# Side-chain replacements in a minibinder against endoribonuclease YbeY

The binder covers a surface of endoribonuclease YbeY from the Parcubacteria group where strands, loops and helices present leucines and aromatic side chains among many charged ones. All structures and outcomes here are computed, not measured.

Target sequence, possibly one domain of the protein: MVVRSLDRRLARYEKPLRRTAEGFFKFHHMSKEIEIYLVNSSQMRRLNFKYRGVDKPTDVLAVESLKFPGEEDFLGEVYLNPSFLKSKPYDIHYILVHGLLHLLGFTHQKKGDNMKMEKREKEVLKWLEHRY

Starting binder, 90 residues: VEKTRAEAEAEARRLMADLLRELGVDADPDEAVRIIVGGVEGILTSEEPKERKLSRFGELDPKALFKTKREAKSLLKTAIFQEEAEAARR

Backbone model:
Amino acid sequence: MVVRSLDRRLARYEKPLRRTAEGFFKFHHMSKEIEIYLVNSSQMRRLNFKYRGVDKPTDVLAVESLKFPGEEDFLGEVYLNPSFLKSKPYDIHYILVHGLLHLLGFTHQKKGDNMKMEKREKEVLKWLEHRY
Amino acid sequence: VEKTRAEAEAEARRLMADLLRELGVDADPDEAVRIIVGGVEGILTSEEPKERKLSRFGELDPKALFKTKREAKSLLKTAIFQEEAEAARR
């Protein structure tokens, strides 16, 4: 599991977010490889344009990776922008869980998936609440 | 199989050029290597032991080689973005 800050001023988030991601996979009884990056808004804007064609910052960007031979365990990349959350009713841990659920393919169900995803997000976060 | 220093450096330059192109960074591969060496020192002081970091780059197993390439890509991405963020604040 990789948790890195693409702006050194965001390094304080690495340890708490690593614990949340580890708890997420423990909650789901999974062993997956993942890369989690903390970014500033300028960096997020460029990444969002590169992957989604949207020239604006956002809170989270989840990127599914192309399969390499022998890399069946690699789930993908999640980019998190803490500064975007200052005006939001949710924190960075919620958005991390959201991005991880997206990579697990919860949004690939044909209908009703948004409600299922929000319920799972709350369950994971409630479970983690007593661990940390 | 033994590689000369020149062959190893040429492979590193090719890997760097490929990573820079994938990341969308328009930079001279040789200059990028010098910048990343300075930035990688900061990354290598992360929570992982030094021996584990070095062994990841030296493994010859095909599956371990792909993991080593992904780790190198992650380190390169981190160093480039961190340097750009520092430069923007200067």

The binder's fourth helix supplies most of the starting contacts. Each step is compared with the baseline, the best design up to that point. Residues belong to the binder unless labelled as the target's.

## Step 1: S74H + R89S

S74 hydrogen-bonds to target strand residues R4 and Y37, while R89 forms a salt bridge with target D7 and lies against target R9. The modelled interaction gets much weaker. No reliable pose emerges, so new contacts cannot be read. Histidine may be too large for the serine's place, or the lost charge pair may matter.

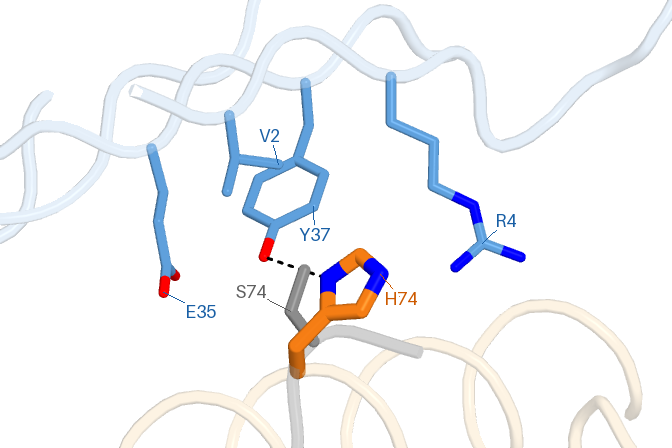
S74H beside target R4 and Y37, with the old side chain gray, the new one orange and target residues blue. Throughout, dashed lines are the polar contacts of just the one model drawn; the description keeps to bonds found in a majority of the models.

## Step 2: E71D + K77A + F81Y + R89K

K77 pairs with target E77, hydrogen-bonds to target Y79 and rests on target Y37. F81 lies against target L6, Q43 and L47, R89 pairs with target D7, and E71 has no lasting contact. This variant comes out far behind in the prediction. Alanine cannot reach the lysine's partners, and tyrosine's hydroxyl may suit the leucine patch poorly.

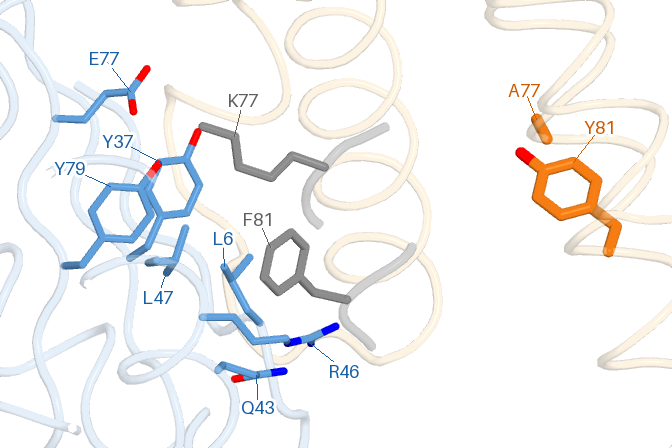
F81Y and K77A, laid onto the baseline pose, near target L6, Q43 and E77.

## Step 3: S74N + F81H

The replacements alter the serine bonded to target R4 and Y37 and the ring covering target L6 and L47. A much weaker modelled interaction results. Histidine, being more polar than phenylalanine, is plausibly a poorer partner for leucines, though asparagine could also be responsible.

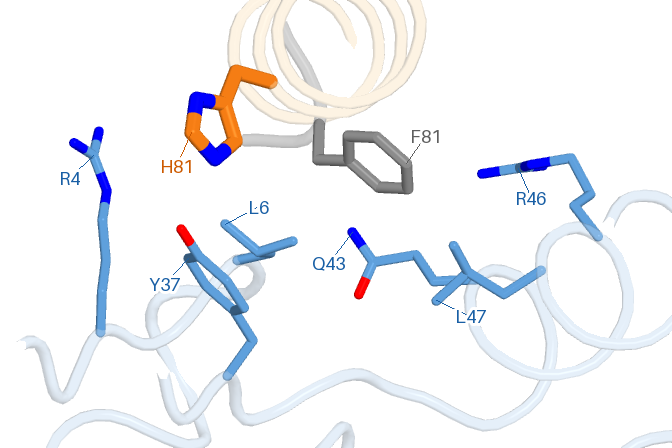
F81H among target L6, Q43 and L47.

## Step 4: K77R + Q82M

K77 pairs with target E77, and Q82 hydrogen-bonds to target R8 and the backbone of target S5 and L6. The prediction puts the pair far behind. Arginine keeps the charge in a different shape, while methionine lacks the amide that probably anchors this part of the helix.

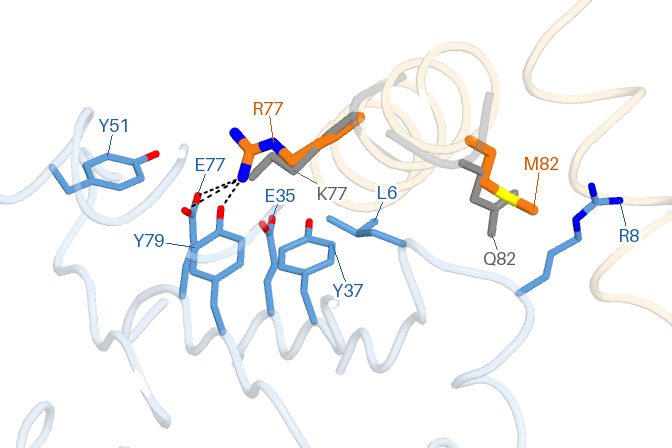
K77R and Q82M with target L6, R8, Y37 and E77.

## Step 5: K3R + L23Q + K77I + Q82D

Loop residue K3 has no regular partner, and L23 in the first helix grazes target K50. K77 and Q82 make polar contacts around target E77 and S5, respectively. The modelled interaction weakens sharply. Isoleucine cannot form a salt bridge, and aspartate may be too short to substitute for glutamine.

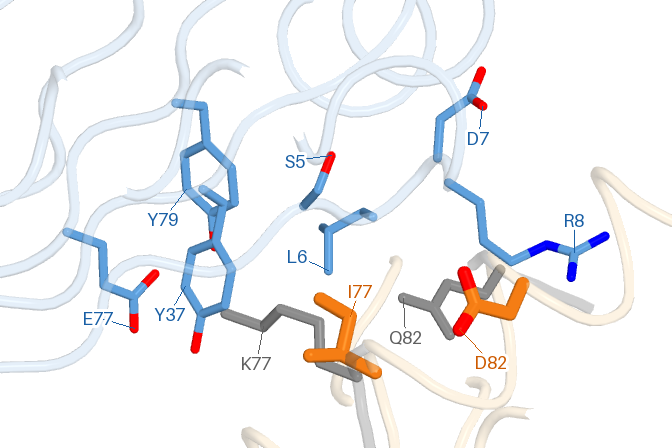
Q82D and K77I with target S5, R8, Y37 and E77.

## Step 6: L75F + K77L + F81L + E86Y

L75 leans on target R4 and F81 on the target's leucine patch, while K77 and E86 pair with target E77 and R8. The combination falls far behind in the prediction. Giving up salt bridges while shrinking the side chain at 81 is a possible cause.

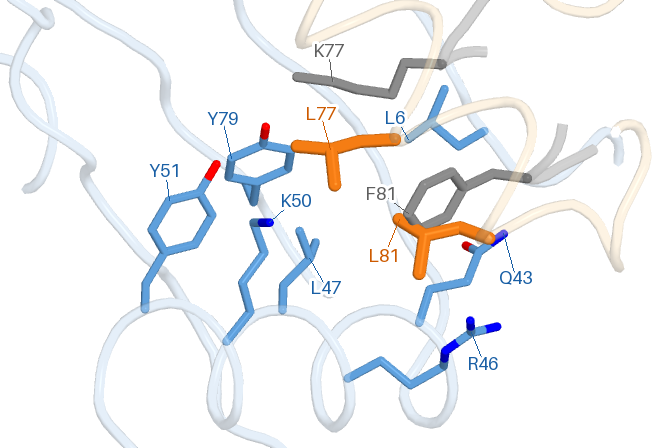
F81L and K77L near target L6, L47 and Y79.

## Step 7: L23I + Q82D + E86D + R89E

L23 only brushes target K50, whereas Q82, E86 and R89 engage the target stretch from S5 to R9. The modelled interaction is much weaker. The new carboxylates at 82 and 89 may be repelled by target D7.

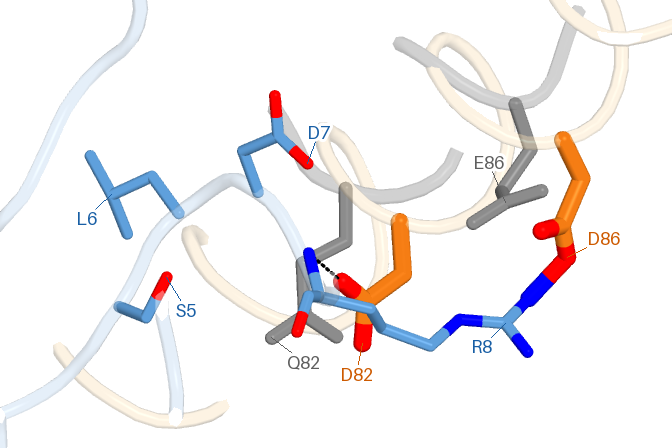
Q82D and E86D along target S5, L6, D7 and R8.

## Step 8: K77V + T78W

K77 reaches target Y37, E77 and Y79, and T78 sits against target R4 and L6. In the prediction, the variant trails the baseline by a wide margin. Tryptophan probably needs more room than threonine leaves, and valine is short and poorly suited to helices.

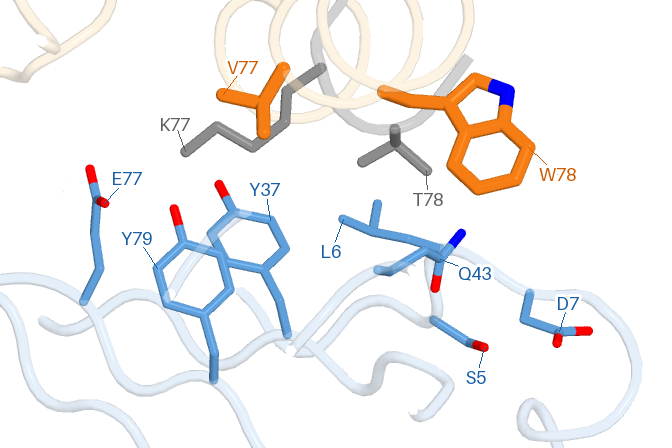
T78W and K77V near target L6, Y37 and Y79.

## Step 9: K69Y + E86W

Both positions lie in the fourth helix, where K69 has no lasting target contact and E86 forms a salt bridge with target R8. The modelled interaction gets stronger, and this variant becomes the baseline.

Neither new ring touches the target consistently. Elsewhere, E2 now meets target R8 and I43 settles against target L47 and K50, while R70 stops resting on target E35. The binder may seat itself differently, but contacts at the replaced positions do not explain the gain.

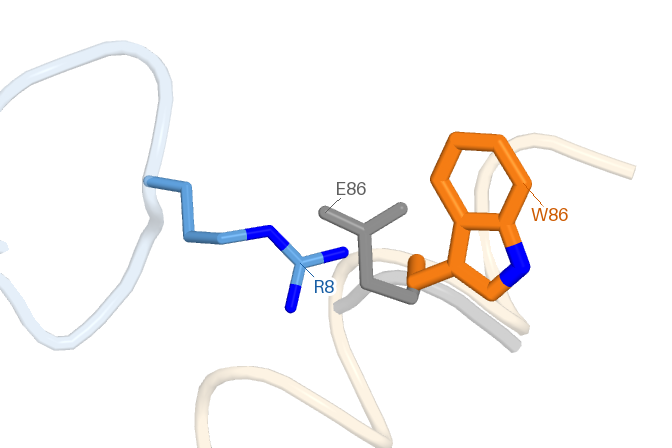
E86W and target R8.

## Step 10: K63N + F66L + T78L + F81I

K63 and F66 rest on the target loop carrying F68, G70 and E71, while T78 and F81 both touch target L6. The result lands far behind the new baseline in the prediction. Aliphatic side chains may not reproduce the broad contact of the phenyl rings, and leucine may crowd position 78.

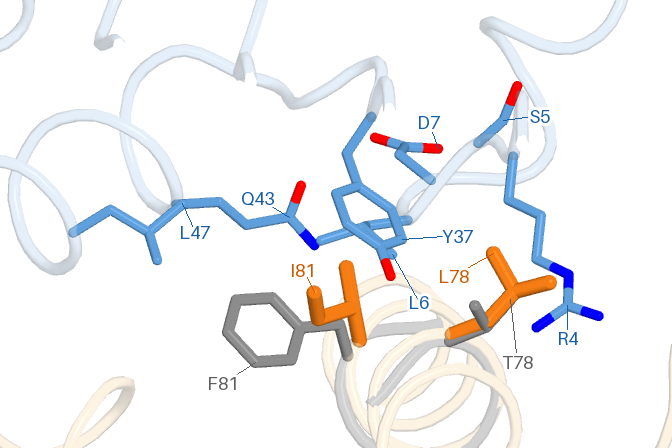
F81I and T78L, laid onto the baseline pose, near target R4, L6 and Q43.

## Step 11: F66T + S74R + L75W + T78F

F66 contacts target F68 and E71, and S74, L75 and T78 gather around target R4. The modelled interaction becomes far weaker. Enlarging these neighbors together probably holds the helix away from the target's strands.

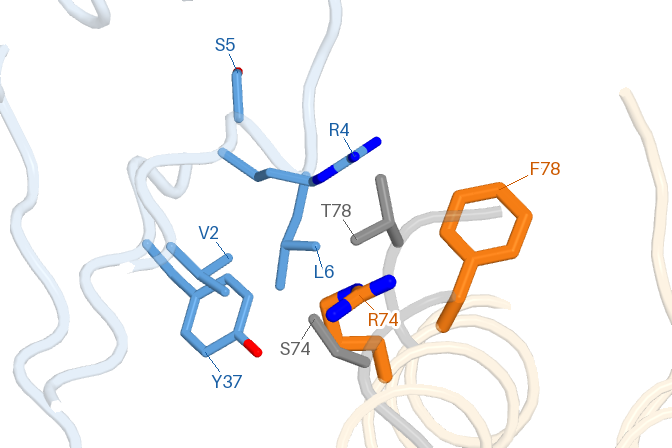
S74R and T78F with target R4, L6 and Y37.

## Step 12: E2Y + T78Y

Loop residue E2 touches target R8 near the like-charged target E14, and T78 lies on target R4 and L6. The prediction places this pair far behind. A ring at 78 may again be too bulky, although removing the acid beside target R8 could contribute.

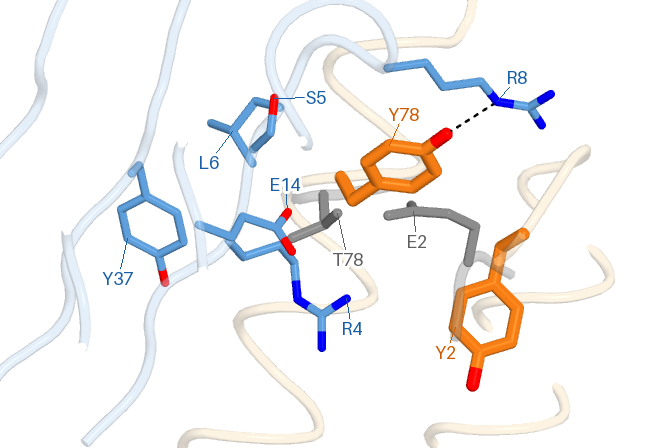
T78Y and E2Y with target R4, L6, R8 and E14.

## Step 13: L44S + K63R + L76I + F81S

L44 in the second helix makes a backbone hydrogen bond to target R46. K63 touches target G70, F81 covers target L6, Q43 and L47, and L76 has no stable target partner. The modelled interaction weakens greatly. Serine at 81 likely leaves the leucine patch uncovered, and replacing L44 or L76 could disturb the binder's own packing.

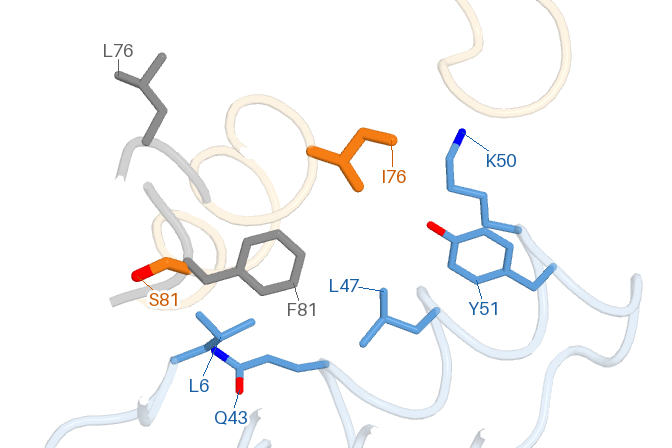
F81S and L76I with target L6, Q43 and L47.

## Step 14: Q82E + W86E

Q82 hydrogen-bonds to target R8 and the backbone of target S5 and L6, while W86 has no persistent contact. The variant comes out behind in the prediction, though less severely than the earlier losses.

E86 regains its salt bridge with target R8. E82 keeps the backbone bond with target L6 and bonds to the backbone of target R8, but loses target S5 and sits near the negative target D7. Trading a hydrogen-bond donor for a repelled charge is a likely cost.

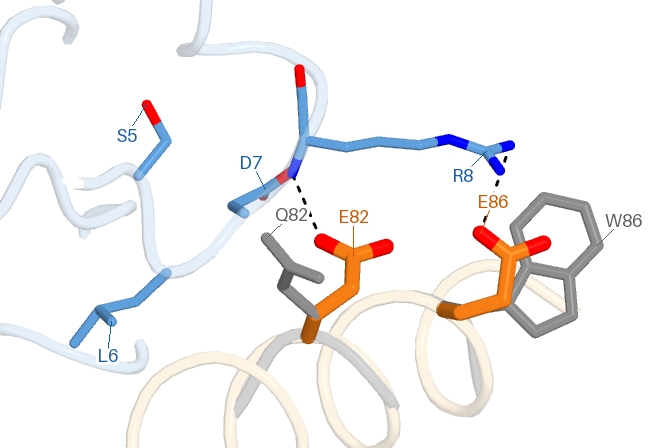
Q82E and W86E along target S5, L6, D7 and R8.

## Step 15: E48K + S74T + T78K + F81I

Loop residue E48 skims target K50, and S74, T78 and F81 line the helix face over target R4, Y37 and L6. The modelled interaction is far weaker than the baseline's. Lysine at 78 may repel target R4, and branching at 74 and 81 may spoil the fit.

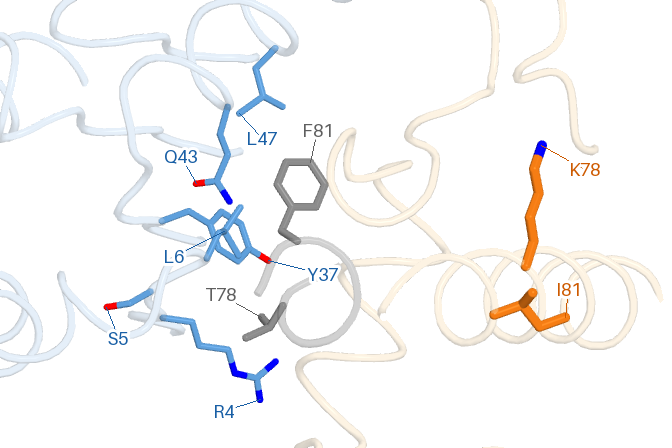
F81I and T78K, laid onto the baseline pose, near target R4, L6 and L47.

## Step 16: F66L + L75F

F66 lies against target F68 and E71, and L75 against target R4. The exchange leaves the design far behind in the prediction. Both positions stay hydrophobic, which suggests that shape matters at one or both.

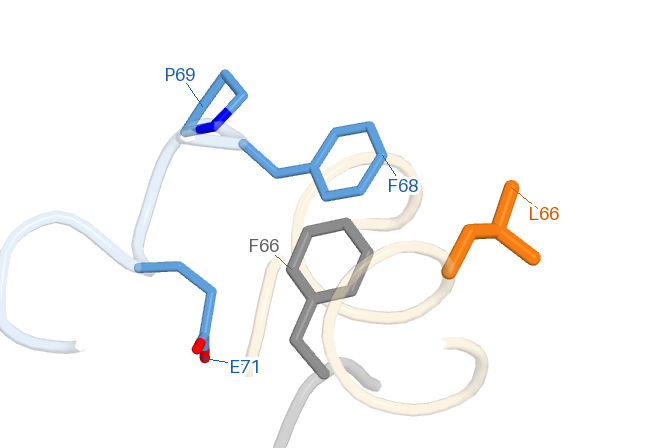
F66L, laid onto the baseline pose, beside target F68, P69 and E71.

## Step 17: K73R + K77M

K73 has no lasting contact. K77 touches target L6 and Y37, pairs with target E77 and hydrogen-bonds to target Y79. This variant comes out ahead in the prediction, and both replacements join the baseline.

R73 now pairs with target E77 and hydrogen-bonds to target Y51, while M77 lies against target L6, Y37 and Y79. R70 switches its salt bridge from target E71 to target E77, F66 trades target F68 for F74, and L75 leaves target R4. The arginines appear to take over the lysine's charge pairing, letting flexible methionine fill a largely nonpolar site. Earlier variants with a nonpolar 77 lacked R73 but carried other replacements too, so this dependence remains an inference.

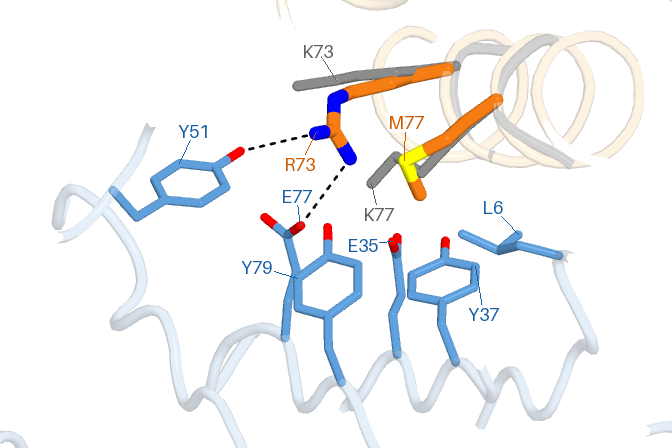
K77M and K73R with target Y37, Y51, E77 and Y79.

## Step 18: V1P + E2D + E71Q + W86E

E2 forms a salt bridge with target R8, whereas V1, E71 and W86 have no regular target partners. The modelled interaction strengthens, and all four replacements are kept.

D2 pairs with both target R4 and R8, which P1 and E86 respectively only brush, and Q71 makes no lasting contact. R89 regains its salt bridge with target D7, and T78 loses touch with target R4. The aspartate's added pairing is a plausible reason, but no variant isolates it.

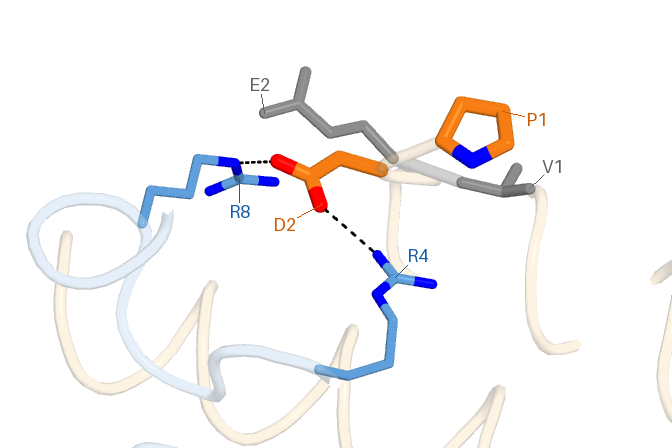
E2D and V1P beside target R4 and R8.

## Final design: V1P + E2D + K69Y + E71Q + K73R + K77M

The design from step 18 is the best overall, far ahead of the start in the prediction and with a confidently modelled interface. It combines steps 9, 17 and 18, with position 86 back at glutamate.

Final sequence: PDKTRAEAEAEARRLMADLLRELGVDADPDEAVRIIVGGVEGILTSEEPKERKLSRFGELDPKALFKTYRQARSLLMTAIFQEEAEAARR

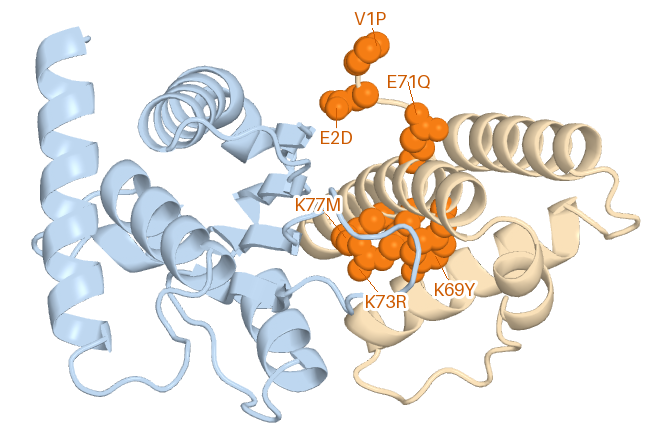
The final complex, with the target pale blue, the binder pale orange and side chains that differ from the start as orange spheres.

## What this target wants from a binder

The predictions favor a helix with a closely fitted center: small S74 bonding to target Y37, compact T78 and aromatic F81 on target L6, and M77 against target L6 and Y79. At 82 they favor glutamine, whose neutral amide can donate a hydrogen bond to the target's backbone. F66 on target G70, E71 and F74, and I43 on target L47, extend the packing.

Around this center, they favor complementary charges: acids at 2 and 84 for target R4, R8 and R46, and arginines at 70, 73 and 89 for target E35, E77 and D7.

They disfavor variants that enlarge 74, 75 or 78, replace the phenylalanine at 66 or 81, put an acid at 82, or remove the charge at 77 without another partner for target E77. Because every step combines replacements, these preferences are patterns across variants rather than isolated effects.